# Substitutions in an antibody Fv against a bacterial thioredoxin domain-containing protein

The target, a bacterial thioredoxin domain-containing protein: MIPDYTESNFAGIEHGNGVAVIRFHAPWCEPCRRSEHLFDEAVTLFPAAVRAGKVNVMQAPVLAAKYAVWGLPVVLIFKDGREFARISGPQTASVFGEAVHDALL

The starting antibody Fv: VH: QVQLVQSGAEVKKPGASVKVSCKASGYTFTDLYMHWVRQAPGQGLEWMGWIYPGIGVTNYAQKFQGRVTMTRDTSISTAYMELSRLRSDDTAVYYCARNGGGFLSPAAFSLGYWGQGTLVTVSS VL: DIQMTQSPSSLSASVGDRVTITCRASQSIYNYLNWYQQKPGKAPKLLIYAASSLQSGVPSRFSGSGSGTDFTLTISSLQPEDFATYYCQQGYSPTATFGQGTKVEIK

Computed backbone of the complex, before any changes:
Amino acid sequence: MIPDYTESNFAGIEHGNGVAVIRFHAPWCEPCRRSEHLFDEAVTLFPAAVRAGKVNVMQAPVLAAKYAVWGLPVVLIFKDGREFARISGPQTASVFGEAVHDALL
Amino acid sequence: QVQLVQSGAEVKKPGASVKVSCKASGYTFTDLYMHWVRQAPGQGLEWMGWIYPGIGVTNYAQKFQGRVTMTRDTSISTAYMELSRLRSDDTAVYYCARNGGGFLSPAAFSLGYWGQGTLVTVSS
Amino acid sequence: DIQMTQSPSSLSASVGDRVTITCRASQSIYNYLNWYQQKPGKAPKLLIYAASSLQSGVPSRFSGSGSGTDFTLTISSLQPEDFATYYCQQGYSPTATFGQGTKVEIK
């Protein structure tokens, strides 16, 4: 089960160590709805140490603005609490996997 | 109603700087991006960047990186755009524009409300 | 950066004509395409967001269609107040890129 984050519980991502993969989305976002299964599939393939999460921008607008979310979906990859990479739009599991591999190096 | 009221026209010499203001009303100023877009005479629209007034985060078009500074004063709901080392080809109308809405709809990714524009003329 | 190309650059039309303007993105922007109208001496006005959603207060003769890379703005029956320049703009990436504009003139 992929956890949901808001401003109230995102501190573990921003102050944590290791790699975290965070998907920003909205219920009204058609590309988000069509592509959620691709992200969910990719998460099942990540190494166990890699955290995954989702942010609904309707419920976390300040967090979305902080990370310059413009256009959805967008996946941010955090390394040691800082943005390492950003993947815009619907993407395949291999795109996410490659980005995670790069972050682990 | 949402209003964006900009400062008046400016005449500048090459090498100078200009600072244009945009006073916002009718919404919570800190909640939405403010964009700056310019238009040279007879030309199209050119995006310069945005600021998120809540925390002051900015994003600039690469063409203007190093010459533009976007700031705000949240106590008076006012955004500012400063352009330095002016050249004659910086002569344009400068607009501020707010997102069409918050993250409740896809209007969030549009420029829904515009200021009246500020003519900046750069001439020797 | 995502490049936005409008076609035509200008057109002449008569009141009552059906007018079609196209916009092409250099990569898929899904439905994140906005249309603006600008009259001389005025700020741009948002007409359509998310490719096909009509902004409040915009007459129903304006419509938008398309997704991916190819988008169309249609004015079903041109009115005197519709003579203006129209811009598309992508809302997909943080850099809000505009098309070069299409000027609609009286024939």

The site combines target loop residues, including Trp28, Val57, Met58 and Ala68 to Leu72, with helical residues such as Pro31, Pro61 and Ala65. Numbering runs sequentially along each chain, without an antibody scheme. All structures here are modelled, and every effect on binding is a computational judgment of the interface, with nothing measured.

## Heavy-chain F109L

What does F109L do in heavy-chain CDR-H3?

It is expected to reduce affinity sharply. Phe109 lies against target Trp28, Trp70, Gly71 and Leu72, whereas the leucine variant cannot be placed reliably. A shorter, branched side chain may span this patch poorly.

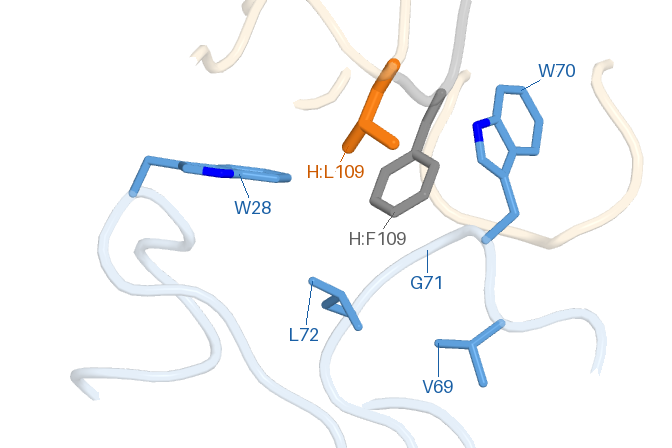
Heavy-chain F109L near target Trp28 and Trp70, with the old side chain gray, the new one orange and target residues blue. Dashes in these pictures mark polar contacts in a single prediction; the description keeps to bonds found in a majority of the models.

## Heavy-chain S105A

How does heavy-chain S105A, in the same loop, compare?

It scores far below the starting design, with no dependable binding pose. Ser105 only grazes target Trp28, so contacts do not explain this; its hydroxyl might help shape the loop.

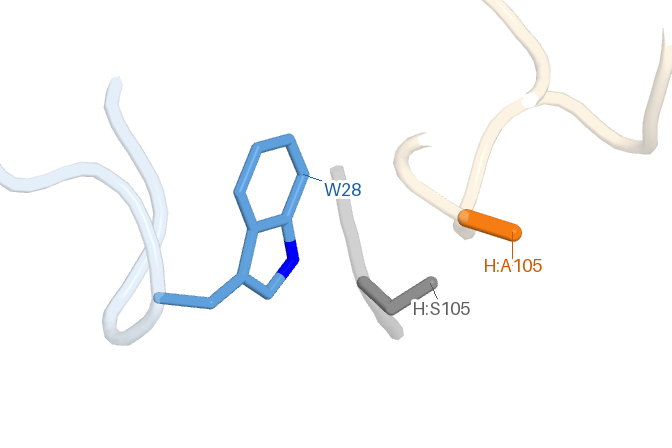
Heavy-chain S105A beside target Trp28.

## Heavy-chain S110R and light-chain Y32E

What follows from pairing heavy-chain S110R with Y32E in light-chain CDR-L1?

Predicted affinity decreases steeply, and the pose becomes uncertain. Ser110 skims target Trp70, while Tyr32 rests on target Gly71 and Leu72 and hydrogen-bonds to the latter's backbone. Either new charge could be responsible.

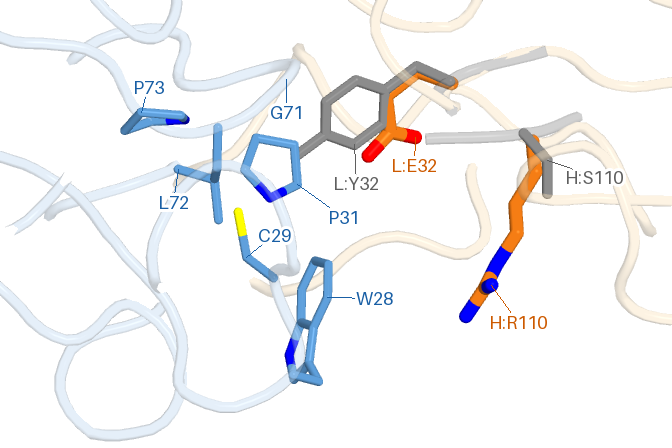
Heavy-chain S110R and light-chain Y32E, overlaid on the earlier pose, near target Trp28, Pro31 and Leu72.

## Heavy-chain L104E and light-chain G91S

How do heavy-chain L104E and, in CDR-L3, light-chain G91S fare together?

They are expected to enhance affinity, and both enter the running best. Leu104 packs against target Met58, whereas Glu104 only brushes Met58 and Trp28. Ser91 packs against target Trp70, where glycine makes a backbone hydrogen bond, and light-chain Pro94 loosens from Trp70. These exchanges do not clearly explain the gain.

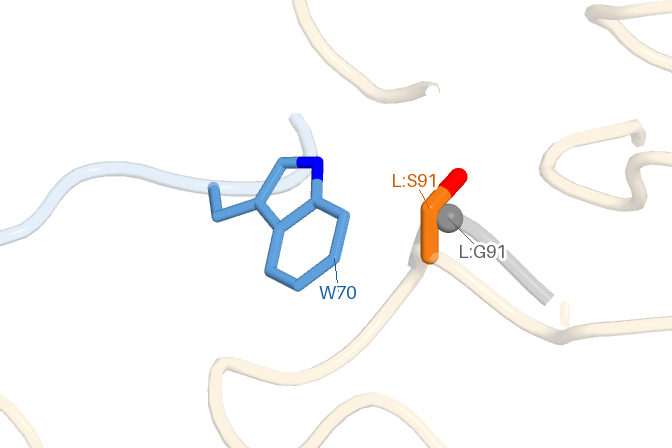
Light-chain G91S beside target Trp70.

## Heavy-chain F109H with light-chain Y32M and A96L

What happens when heavy-chain F109H joins light-chain Y32M and A96L?

The variant is expected to be a weaker binder. His109 loses target Leu72. Met32 touches target Pro31 but gives up tyrosine's packing and hydrogen bond, while Leu96, like alanine, contacts target Trp70. Light-chain Tyr92 also gains target Pro31 and loses its bond to Ser88. The lost hydrogen bonds may contribute.

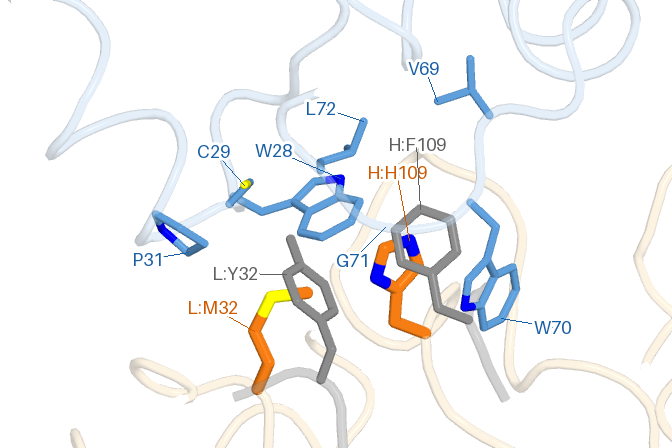
Heavy-chain F109H and light-chain Y32M near target Trp28, Pro31 and Leu72.

## Heavy-chain F109K and light-chain P94S

What about heavy-chain F109K with light-chain P94S?

The pair is predicted to be severely damaging, leaving no trustworthy pose. It removes Phe109's broad packing along with a proline that lightly touches target Trp70 and Arg86 and may stiffen CDR-L3. Their effects cannot be separated.

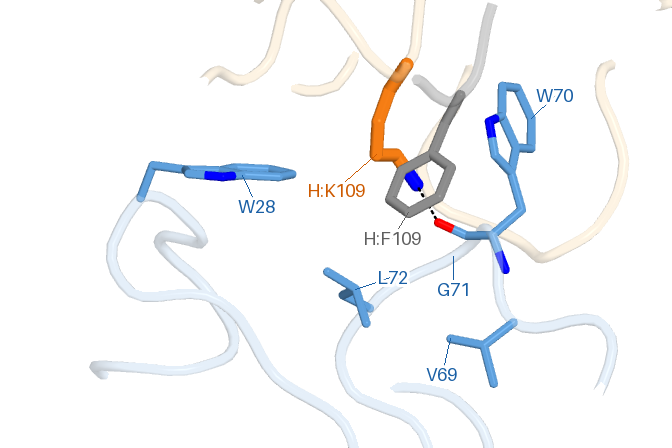
Heavy-chain F109K near target Trp28 and Trp70.

## Heavy-chain F103G and F109D

How does CDR-H3 respond to heavy-chain F103G and F109D?

Predicted affinity decreases drastically, and no convincing complex forms. Phe103 covers target Val57, Pro61 and Ala64, with a backbone hydrogen bond to Trp28. Glycine offers no side chain, and Asp109 would bring a short acid to a largely nonpolar patch, so both plausibly cost packing.

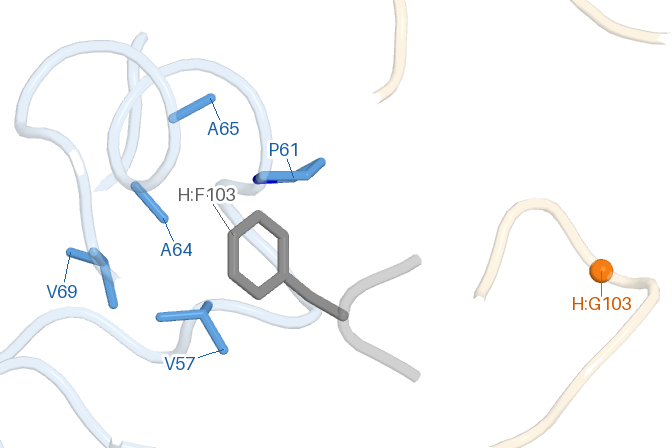
Heavy-chain F103G, overlaid on the earlier pose, near target Val57, Pro61 and Ala64.

## Heavy-chain F109K with light-chain Y32M and A96L

Where does heavy-chain F109K rank alongside light-chain Y32M and A96L?

It scores far below the running best. Lys109 packs against target Trp28 and Trp70 and hydrogen-bonds to the Trp70 backbone, but loses Gly71 and Leu72. Met32 again touches target Pro31, and Leu96 meets Trp70. The pose shifts, which may be the cost: heavy-chain Phe103 leaves target Val57 and Ala64, and light-chain Ser91 leaves Trp70.

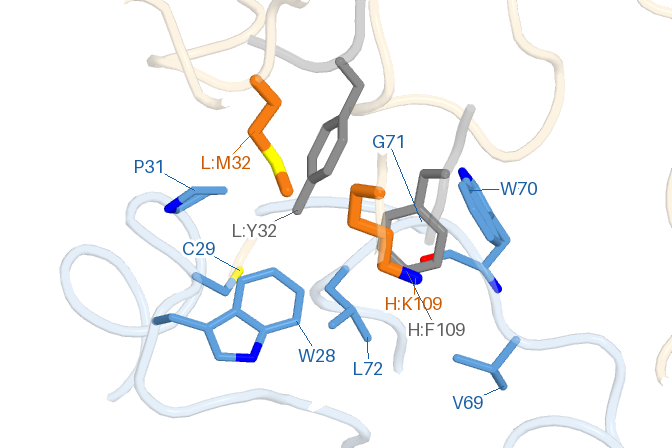
Heavy-chain F109K and light-chain Y32M near target Trp28, Pro31 and Trp70.

## Heavy-chain Y33L, F103W and S105A

What comes of combining heavy-chain Y33L, F103W and S105A?

This is expected to be a much weaker binder, with an unresolved pose. Tyr33 in CDR-H1 contacts target Ala65 and hydrogen-bonds to the Val69 backbone, a bond leucine's side chain cannot make. S105A is already predicted to be damaging alone, so little can be inferred about Trp103.

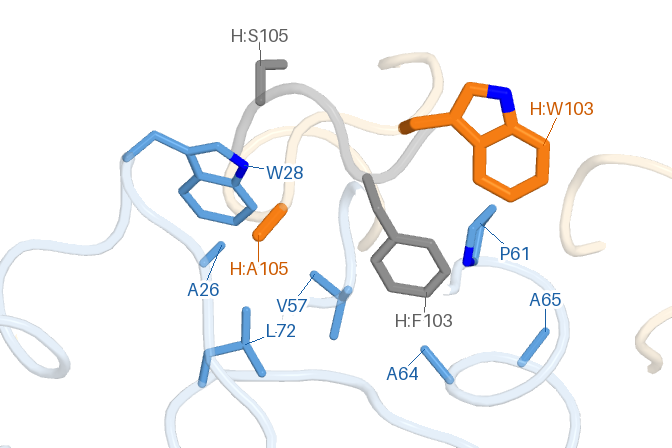
Heavy-chain F103W and S105A, overlaid on the earlier pose, near target Trp28, Val57 and Pro61.

## Light-chain Y32E

What does light-chain Y32E do alone?

It is predicted to be advantageous and joins the running best. Glu32 only skims target Cys29, Pro31, Gly71 and Leu72, giving up tyrosine's packing and hydrogen bond, so contacts leave the gain unexplained. Heavy-chain S110R becomes the likelier culprit in the earlier pairing, although the background differs.

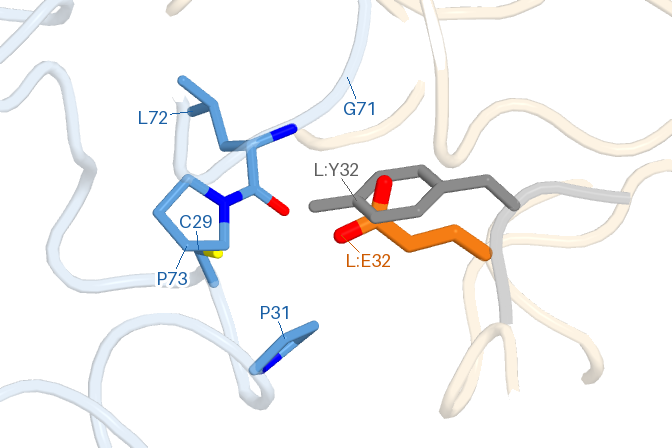
Light-chain Y32E near target Cys29, Pro31, Gly71 and Leu72.

## Heavy-chain Y52V and S105T

How do heavy-chain Y52V, in CDR-H2, and S105T perform?

They are expected to reduce affinity. Val52 still meets target Ala65, and Thr105 grazes target Trp28 as serine does. Unchanged contacts offer no explanation, though branched side chains could alter either loop's shape.

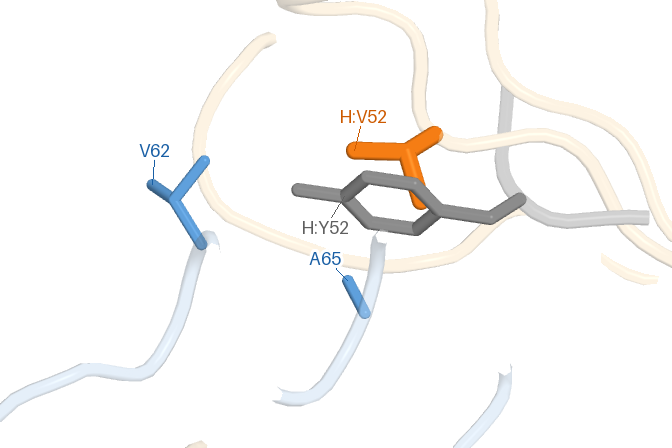
Heavy-chain Y52V near target Val62 and Ala65.

## Heavy-chain F103W

What is the effect of heavy-chain F103W by itself?

It is predicted to be tolerated, scoring about level with the running best, and is not kept. The larger ring contacts the same target residues, Val57, Pro61 and Ala64, and the backbone bond to Trp28 persists.

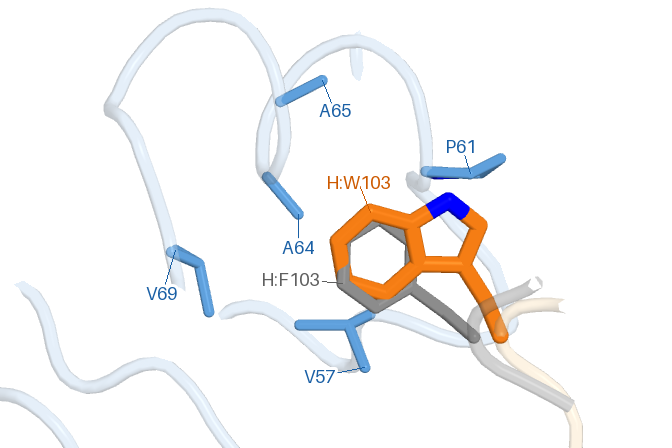
Heavy-chain F103W near target Val57, Pro61 and Ala64.

## Heavy-chain F103L and F109H

What if heavy-chain F103L accompanies F109H?

Predicted affinity decreases. Leu103 loses target Ala64, and His109 retains only Trp70 of phenylalanine's partners. Heavy-chain Tyr33 and light-chain Ser93 lose hydrogen bonds to the target. New contacts, including heavy-chain Trp50 on target Trp70, apparently fail to compensate.

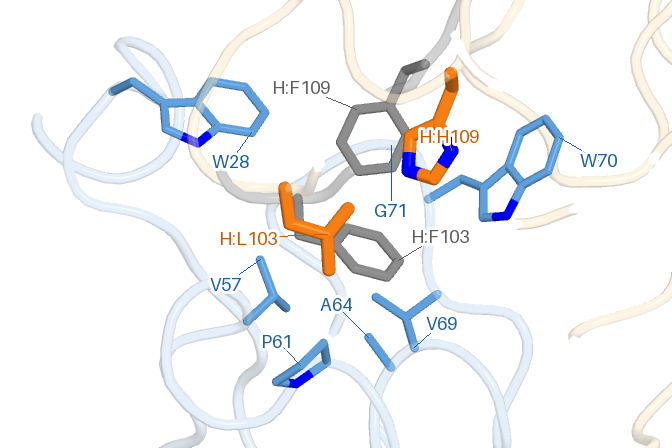
Heavy-chain F103L and F109H near target Trp28, Ala64 and Trp70.

## Heavy-chain F109W and light-chain P94I

How does heavy-chain F109W fare with light-chain P94I?

The pair scores below the running best. Trp109 keeps all of phenylalanine's partners, and Ile94, like proline, touches the target only lightly around Trp70. Contacts reveal no cause; crowding or a looser CDR-L3 is possible.

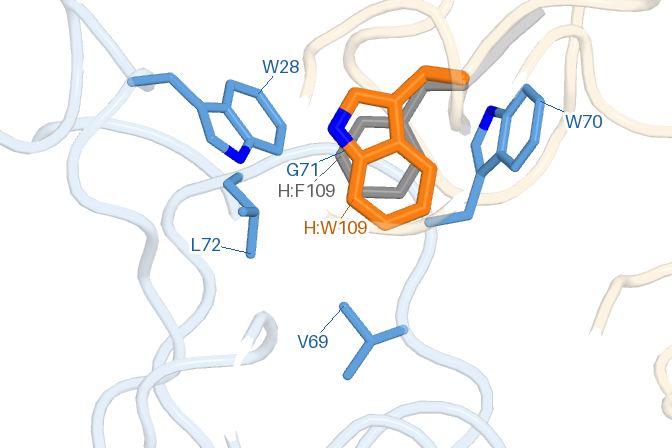
Heavy-chain F109W near target Trp28 and Val69 to Leu72.

## Heavy-chain F103W and F109K with light-chain A96L

What results from heavy-chain F103W and F109K plus light-chain A96L?

Predicted affinity increases, and all three are carried forward. Trp103 leaves target Ala64 but adds packing on Trp28, Met58, Trp70 and Leu72. Lys109 lies against target Trp28 and Trp70 and hydrogen-bonds to the Trp70 backbone, while Leu96 maintains contact with that residue. CDR-H2 gains contacts as others fade. Tryptophan may fill space vacated by Phe109, letting lysine reach a backbone carbonyl without leaving a gap.

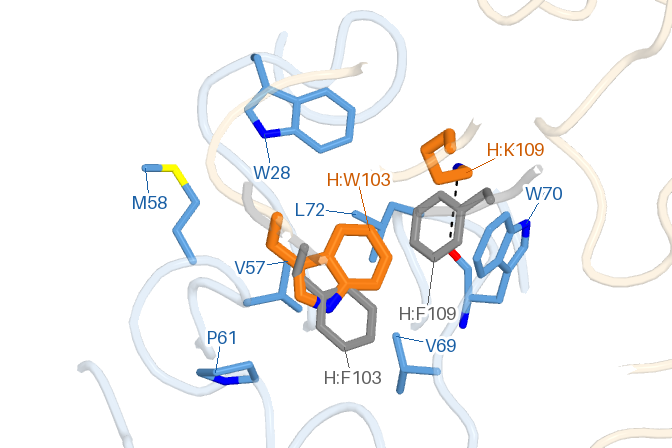
Heavy-chain F103W and F109K near target Trp28, Met58, Trp70 and Leu72.

## Heavy-chain M34I and V57T

What do heavy-chain M34I and V57T change?

They are expected to enhance affinity, and both enter the running best. Neither Met34 nor Ile34 steadily touches the target. Thr57 keeps valine's contacts with target Ala65 and Ala68, drops Lys66 and hydrogen-bonds to the Ala65 backbone. That bond may offset losses elsewhere, including heavy-chain Tyr33's bond to target Val69, but neither substitution is tested alone.

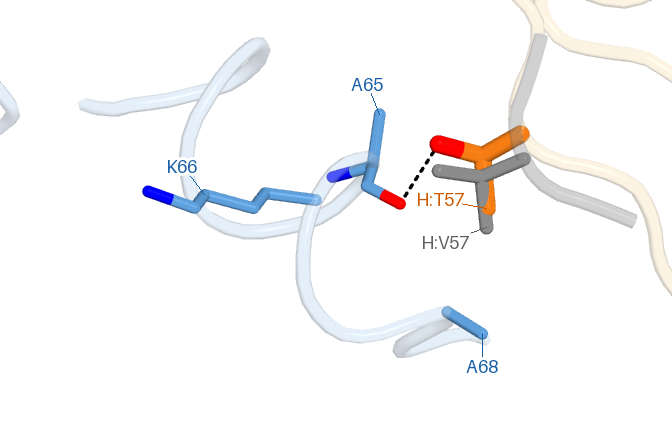
Heavy-chain V57T near target Ala65, Lys66 and Ala68.

## Heavy-chain K109F

What happens when heavy-chain K109F restores the original residue?

The reversal is predicted to be strongly damaging. Phenylalanine regains target Gly71 and Leu72 but loses lysine's bond to the Trp70 backbone. Heavy-chain Trp103 and light-chain Ser91 also lose their hold on Trp70. Lysine is thus favored in this background, perhaps because two large rings compete for space.

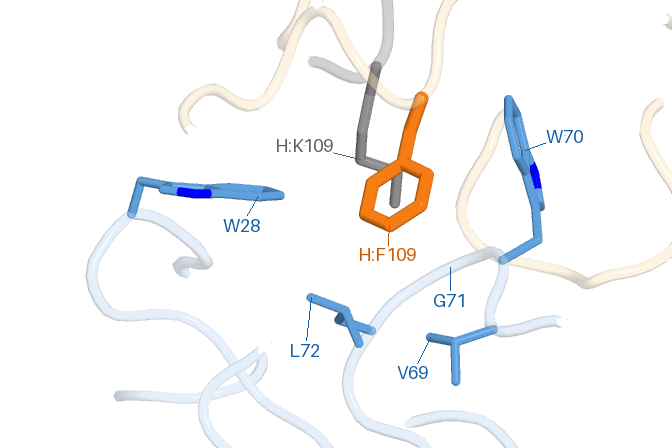
Heavy-chain K109F near target Trp28 and Val69 to Leu72.

## The overall best design

The overall best carries heavy-chain M34I, V57T, F103W, L104E and F109K, plus light-chain Y32E, G91S and A96L. It scores far above the start, with a confidently modelled interface.

Its sequence: VH: QVQLVQSGAEVKKPGASVKVSCKASGYTFTDLYIHWVRQAPGQGLEWMGWIYPGIGTTNYAQKFQGRVTMTRDTSISTAYMELSRLRSDDTAVYYCARNGGGWESPAAKSLGYWGQGTLVTVSS VL: DIQMTQSPSSLSASVGDRVTITCRASQSIYNELNWYQQKPGKAPKLLIYAASSLQSGVPSRFSGSGSGTDFTLTISSLQPEDFATYYCQQSYSPTLTFGQGTKVEIK

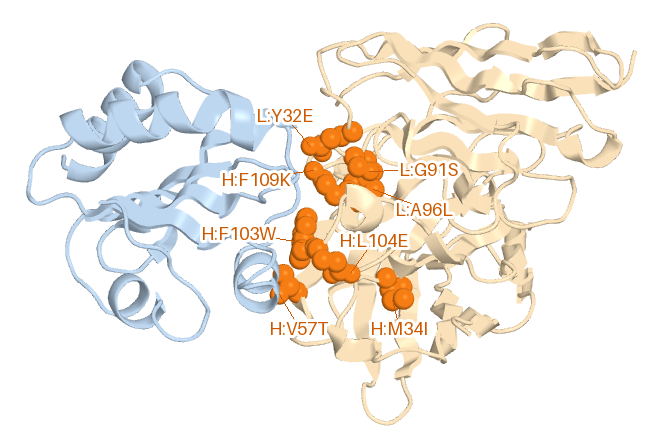
The final complex, with the target pale blue, the binder pale orange and substituted side chains as orange spheres.

## What does this target want from a binder?

The predictions favor surrounding target Trp70 with heavy-chain Tyr33, His35 and Trp50 and light-chain Ser91 and Leu96. They favor a large aromatic at heavy-chain 103, reaching from target Trp28 to Leu72, paired with a long hydrogen-bond donor at 109: tryptophan and lysine. With Phe103, phenylalanine is the best residue tried at 109.

Along the helix around target Ala65, the favored design uses heavy-chain Tyr52 and Ile55 for packing and a small hydroxyl at 57 for a backbone bond. Light-chain Tyr30 and Tyr92 cover target Pro31, and glutamate is preferred to tyrosine at light-chain 32 despite little contact.

The predictions argue against shrinking heavy-chain 103, replacing heavy-chain Ser105, or restoring Phe109 in the final design. Heavy-chain S110R and replacements of light-chain Pro94 also look risky, though they appear only in combinations.